# Interface changes in an antibody Fv designed against a DUF3127 protein

The target was a DUF3127 domain-containing protein from the Chryseobacterium group, or possibly one domain of it. Its binding site spanned strands, loops and a short helical segment, mixing hydrophobic and charged side chains.

Target sequence: MKLKATIVDETSPDHNSVIVSFEGDKNKKHFEIKCDFNPYVHKMRKWDSWEFSITWDSEIYTDKKTGEKSYFTYLICQRAVEINSPYGKKD

Starting Fv: VH: QVQLVQSGAEVKKPGSSVKVSCKASGGSFSDDEYSWVRQAPGQGLEYLGMIYPSNSVTKYNEKFKGRVTITADKSTSTAYMELSSLRSEDTAVYYCARGKTGLRGSSPMIYWGQGTMVTVSS VL: DVVMTQSPLSLPVTLGQPASISCRSSQSLRFGKRNNYLYWFQQRPGQSPRRLIYKGSNRDSGVPDRFSGSGSGTDFTLKISRVEAEDVGVYYCMQNTGGGATFGQGTKLEIK

Backbone model:
Amino acid sequence: MKLKATIVDETSPDHNSVIVSFEGDKNKKHFEIKCDFNPYVHKMRKWDSWEFSITWDSEIYTDKKTGEKSYFTYLICQRAVEINSPYGKKD
Amino acid sequence: QVQLVQSGAEVKKPGSSVKVSCKASGGSFSDDEYSWVRQAPGQGLEYLGMIYPSNSVTKYNEKFKGRVTITADKSTSTAYMELSSLRSEDTAVYYCARGKTGLRGSSPMIYWGQGTMVTVSS
Amino acid sequence: DVVMTQSPLSLPVTLGQPASISCRSSQSLRFGKRNNYLYWFQQRPGQSPRRLIYKGSNRDSGVPDRFSGSGSGTDFTLKISRVEAEDVGVYYCMQNTGGGATFGQGTKLEIK
Repeated sequence: MKLKATIVDETSPDHNSVIVSFEGDKNKKHFEIKCDFNPYVHKMRKWDSWEFSITWDSEIYTDKKTGEKSYFTYLICQRAVEINSPYGKKD
Repeated sequence: QVQLVQSGAEVKKPGSSVKVSCKASGGSFSDDEYSWVRQAPGQGLEYLGMIYPSNSVTKYNEKFKGRVTITADKSTSTAYMELSSLRSEDTAVYYCARGKTGLRGSSPMIYWGQGTMVTVSS
Repeated sequence: DVVMTQSPLSLPVTLGQPASISCRSSQSLRFGKRNNYLYWFQQRPGQSPRRLIYKGSNRDSGVPDRFSGSGSGTDFTLKISRVEAEDVGVYYCMQNTGGGATFGQGTKLEIK
């Protein structure tokens, strides 16, 4: 699924995550996208607009003591394409 | 063909520094990632750190933070690793390794240099 | 700190027989459904390391199909279906999840 989004927090060289707000979200909710690349190295900057190829993933954690399961849902991106930048052309 | 050619063997005294070079040919130097890995005699592989030449972003193994410096020179397509305050336990073969980075995913340490022996002796 | 643990550390094998090397990580290496940030390297005597397998199970170009990688999450295996004399050397697993790479201790493969 390809979704357009604006980056709403600064990217970091230390991790492969980006925080975005999706196009059309009137509530401007923030979502983490886990990438198979380093967003900072690829000059993904706060307020840039990108199109992300997104899939969903999950993890199940079972508490050894109680046997209770916790379900964690993640947004995963293995490909992205730049749409717009308020900073103009990149080097 | 992608090739990585490293500088020659070095003998150093304790307390000094060494700077090893890694010259890349083939492909685009600025579009790749370069890692440094060492191997003490008879021992396993140990990661030192890496650089993205496109914007000089580096990552370091915390064990070596403060002693290792990794740089790149885009004009000569050469990556460098400098290790300071040398000790006898830093005697090892030092390898550079080239990986790909891209918006379709990263792939580390695809191509390896021939290695550079650094001997630290008093 | 992601700790990588290999077993066995020494692996004598009869020529033509299969070999299996195990690698366990202290944290999950999974990214998405199919990818794991787990890599396998071969180092023949006197040579630089050579990457064999990337992202858990993908064979690099020029690597014989007798080599295969499997596993997911924290447990991974490198298999050689029929060991040849040229396979002698040390095999390393490595994780690369973004905080810096970590190698296993190595497994020395020898011909009996």

All structures and outcomes below came from a structure prediction model rather than measurement, and real binding may differ. Antibody residues are labelled heavy or light and numbered sequentially along each chain.

## Candidate 1

Heavy arginine 104, which rested against the similarly charged target Arg79, was changed to lysine. The predicted outcome was unchanged affinity, and the starting design remained the running best. Lysine also lay against Arg79, presumably preserving the repulsion.

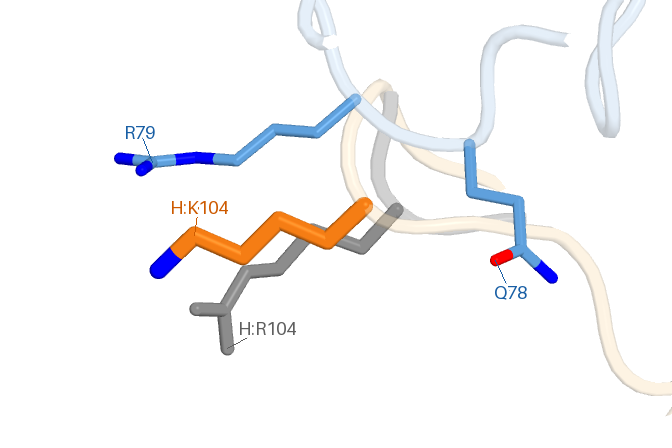
Heavy arginine 104 (gray) to lysine (orange), with target Gln78 and Arg79 (blue). Only one of the repeated predictions is pictured each time, with dashes for its possible hydrogen bonds; only those that persist from model to model count as bonds in the text.

## Candidate 2

Heavy glycine 105, which grazed target Asp36, Phe37 and Gln78, was changed to histidine. This was modelled as binding-neutral and was not kept. The histidine could not be placed reliably, leaving the result unexplained.

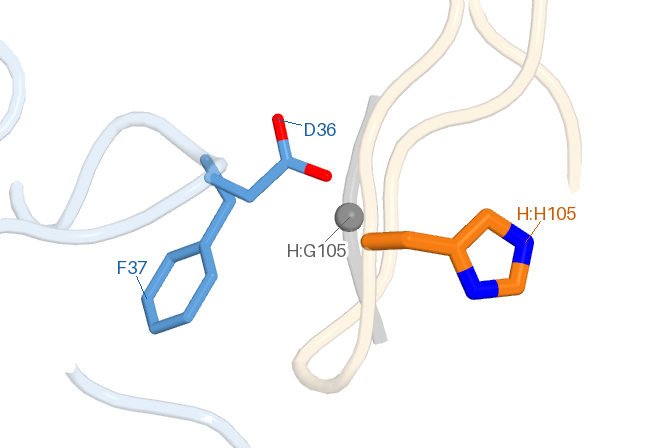
Heavy glycine 105 to histidine, with target Asp36 and Phe37.

## Candidate 3

Heavy arginine 104, still beside target Arg79, was changed to glutamate. The computed verdict was improved binding, and this candidate became the running best. Glutamate kept the packing and formed a salt bridge with Arg79. Since lysine had made little difference, the likely cause was the switch from repulsion to attraction.

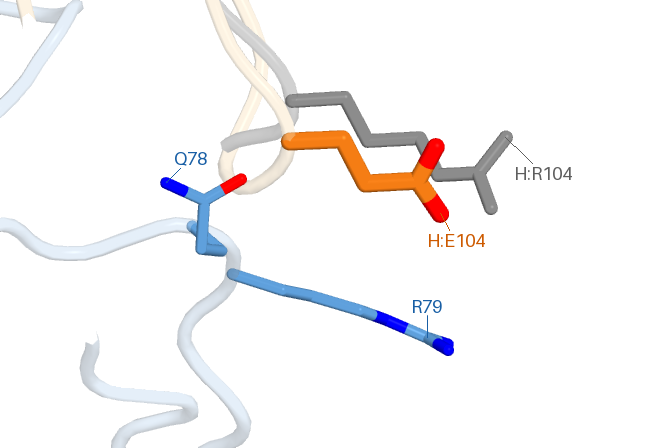
Heavy arginine 104 to glutamate, with target Gln78 and Arg79.

## Candidate 4

Heavy threonine 101, which touched and hydrogen-bonded to target His42, was changed to aspartate. Its predicted effect on binding was unfavorable.

Aspartate contacted target Phe37 and bonded to the target Asn38 backbone, while its own backbone bonded to His42. Heavy Asn55 gained a hydrogen bond, but heavy Val57 left target Pro13 and heavy Ser106 lost a bond to target Asp36. These losses may have outweighed the gains.

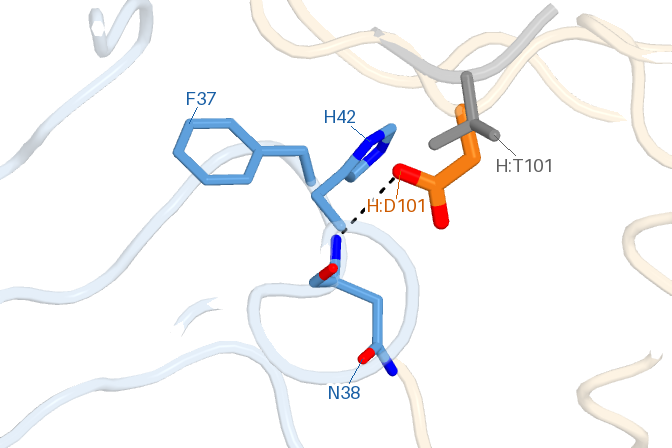
Heavy threonine 101 to aspartate, with target Phe37, Asn38 and His42.

## Candidate 5

Light glycine 32, in marginal contact with target Asp57 and Ile76, was changed to tyrosine. The prediction was a loss of affinity. The ring lay against target Lys34, Asp57, Tyr74 and Ile76, and light Lys33 also engaged Asp57. The added contacts did not explain the loss, although the loop may have needed glycine's backbone freedom.

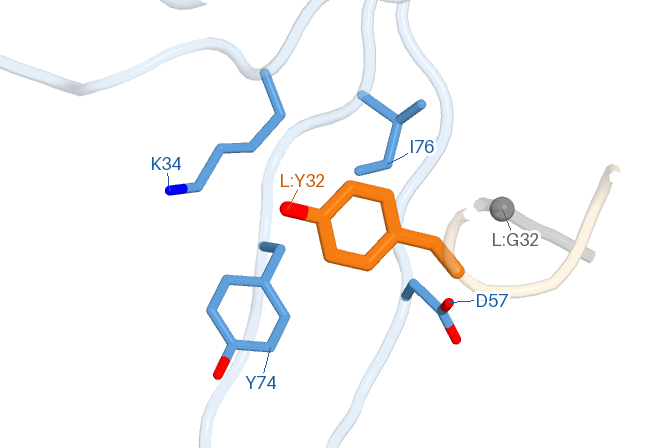
Light glycine 32 to tyrosine, with target Lys34, Asp57, Tyr74 and Ile76.

## Candidate 6

Heavy asparagine 55, which brushed target Tyr40 and Val41, was changed to phenylalanine. This was a large loss for predicted binding. The ring's position was uncertain, so a poor fit beside the target helix remained a conjecture.

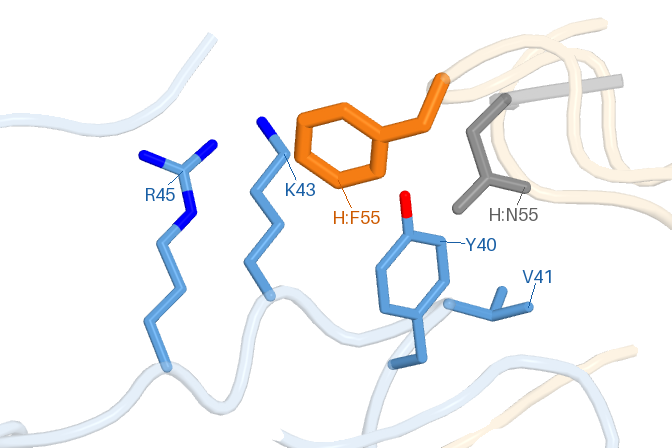
Heavy asparagine 55 to phenylalanine, with target Tyr40, Val41, Lys43 and Arg45.

## Candidate 7

Heavy valine 57, nestled against target Pro13, Tyr40 and Val41, was changed to phenylalanine. The modelled verdict was greatly worsened binding. No dependable placement emerged for the ring, which may have been too large for a space that accommodated valine.

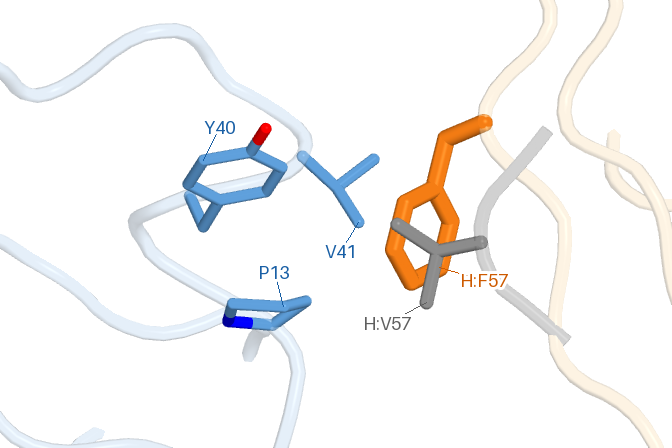
Heavy valine 57 to phenylalanine, with target Pro13, Tyr40 and Val41.

## Candidate 8

Light lysine 55, salt-bridged to target Asp36, was changed to arginine. When evaluated for predicted binding, the change was unfavorable. The salt bridge persisted, so the contacts offered no explanation; arginine's broader charged group perhaps fitted less well.

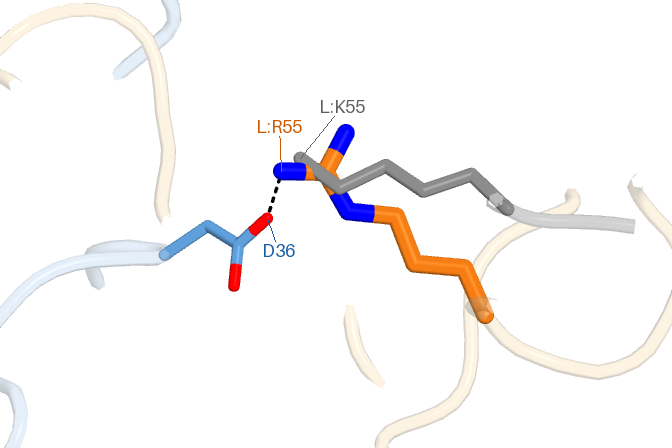
Light lysine 55 to arginine, with target Asp36.

## Candidate 9

Heavy isoleucine 110, which had no consistent target contact, was changed to glutamate. The expected outcome was lower affinity.

Glutamate likewise made no stable contact. Light Phe31 gained packing with target Gln78, but heavy Val57 and Thr101 lost theirs with target Val41 and His42, respectively. Replacing a hydrophobic side chain with a charged one may have shifted the loops indirectly.

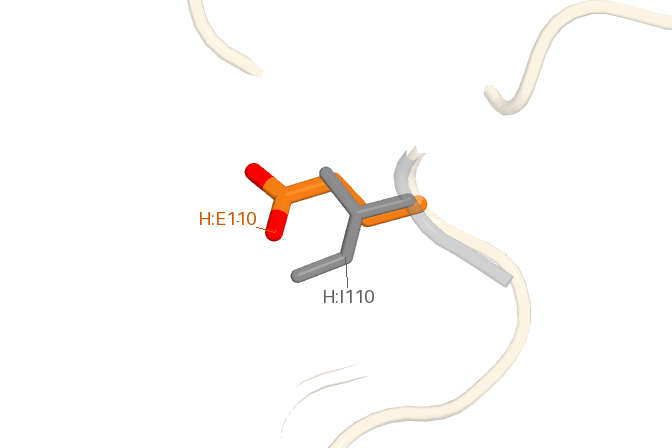
Heavy isoleucine 110 to glutamate, with no target residue near enough to draw.

## Candidate 10

Heavy serine 106, whose hydroxyl and backbone both bonded to the target Asp36 backbone, was changed to histidine. This was computed to be a loss for binding.

Only the bond between backbones survived. Light Tyr37 also lost its bond to Asp36, and heavy Val57 and Thr101 lost some packing, although heavy Tyr52 and Asn55 gained contacts. The small hydroxyl probably suited this polar network better than a ring.

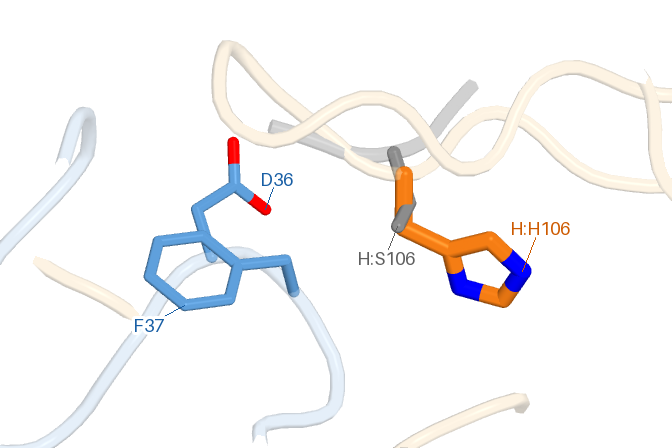
Heavy serine 106 to histidine, with target Asp36 and Phe37.

## Candidate 11

Heavy asparagine 55, at the fringe of target Tyr40 and Val41, was changed to tyrosine. By the model's verdict, binding worsened. Tyrosine packed against target Val41 and Lys43 and hydrogen-bonded to the latter, but heavy Val57 and Thr101 lost packing with target Val41 and His42. Together with the phenylalanine result, this suggested that an aromatic ring here disturbed the fit against the helix.

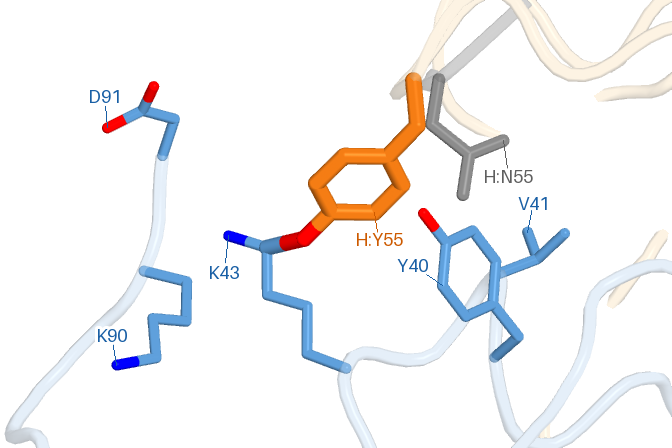
Heavy asparagine 55 to tyrosine, with target residues including Tyr40, Val41 and Lys43.

## Candidate 12

Light threonine 97, which lacked any persistent target contact, was changed to asparagine. The call on predicted binding was favorable, and the change joined heavy Glu104 in the running best. Asparagine only skimmed target Asn16. Elsewhere, heavy Lys59 gained a hydrogen bond to the target Pro13 backbone, while light Tyr37 lost packing with target Asp36. The benefit may therefore have been indirect.

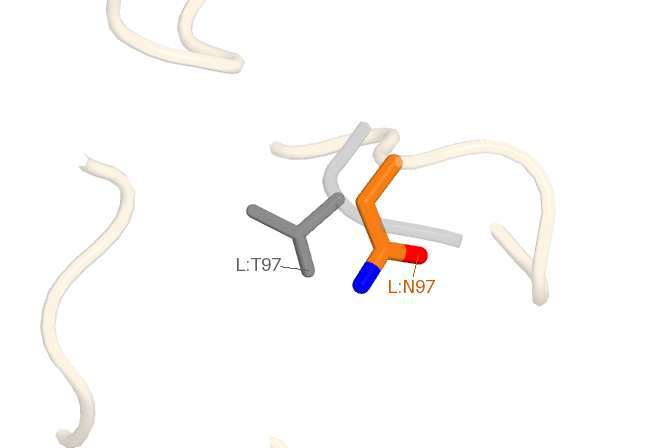
Light threonine 97 to asparagine, with no target residue near enough to draw.

## Candidate 13

Heavy glycine 102, which scarcely reached target Phe37 and His42, was changed to threonine. The predicted outcome was a gain of affinity, making this the running best. Threonine's own contacts were equally faint, but light Tyr37 regained its packing with target Asp36. Threonine may have steadied the heavy loop by restricting its backbone.

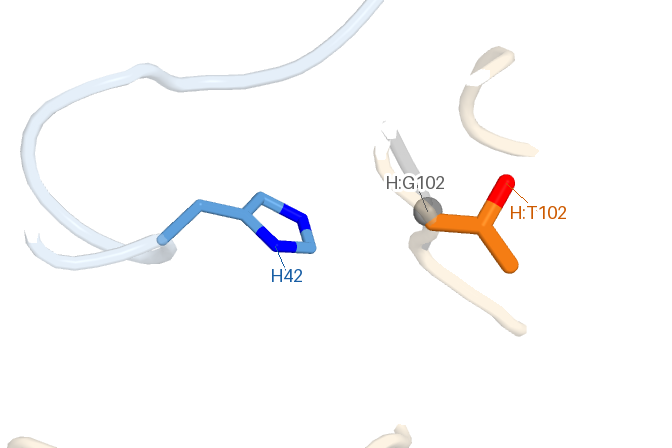
Heavy glycine 102 to threonine, with target His42.

## Candidate 14

Light phenylalanine 31, which covered target Lys34, Cys35, Asp36 and Ile76, was changed to arginine. This was a loss for modelled binding. Arginine held no lasting target contact, suggesting that the patch favored a flat hydrophobic ring over a flexible charged chain, despite the nearby aspartate.

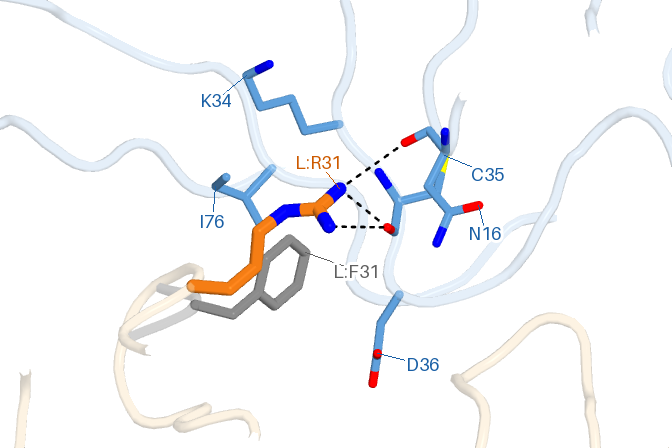
Light phenylalanine 31 to arginine, with target Asn16, Lys34, Cys35, Asp36 and Ile76.

## Candidate 15

Heavy asparagine 55, by then hydrogen-bonded to the target Tyr40 backbone, was changed to valine. The computed verdict was steady binding, and the running best stood. Valine packed against target Tyr40 and Val41, while heavy Val57 lost its Val41 contact. The new packing apparently balanced what was given up.

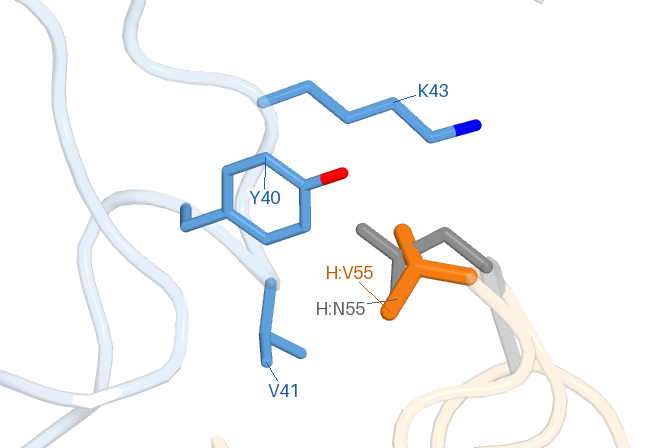
Heavy asparagine 55 to valine, with target Tyr40, Val41 and Lys43.

## Overall best design and target preferences

Candidate 13 was the overall best, combining heavy arginine 104 to glutamate, light threonine 97 to asparagine and heavy glycine 102 to threonine. Its predicted binding was far better than that of the starting design, with moderate confidence in the modelled interface.

Final Fv: VH: QVQLVQSGAEVKKPGSSVKVSCKASGGSFSDDEYSWVRQAPGQGLEYLGMIYPSNSVTKYNEKFKGRVTITADKSTSTAYMELSSLRSEDTAVYYCARGKTTLEGSSPMIYWGQGTMVTVSS VL: DVVMTQSPLSLPVTLGQPASISCRSSQSLRFGKRNNYLYWFQQRPGQSPRRLIYKGSNRDSGVPDRFSGSGSGTDFTLKISRVEAEDVGVYYCMQNNGGGATFGQGTKLEIK

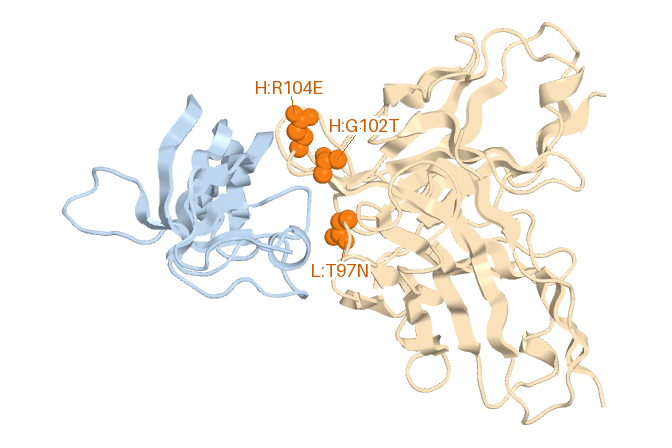
The final complex, with the target pale blue, the binder pale orange and the changed side chains as orange spheres.

The predictions favored complementary charges: heavy Glu104 opposite target Arg79, and lysine rather than arginine at light 55 opposite target Asp36. The hydroxyls of heavy Ser106 and light Tyr37 also engaged Asp36, and heavy Thr101 bonded to target His42. Hydrophobic packing favored an aromatic ring at light 31 and a compact valine at heavy 57. Packing by heavy Tyr52 and Leu103 and a salt bridge from light Arg30 to target Asp57 also carried the interface, but these residues were never varied. Heavy Thr102 and light Asn97 were preferred despite little direct contact.

The predictions disfavored aromatic rings at heavy 55, 57 and 106 and at light 32, acidic residues at heavy 101 and 110, and arginine at light 31. Overall, they favored matching charge and preserving the existing fit over adding bulk to gain contacts.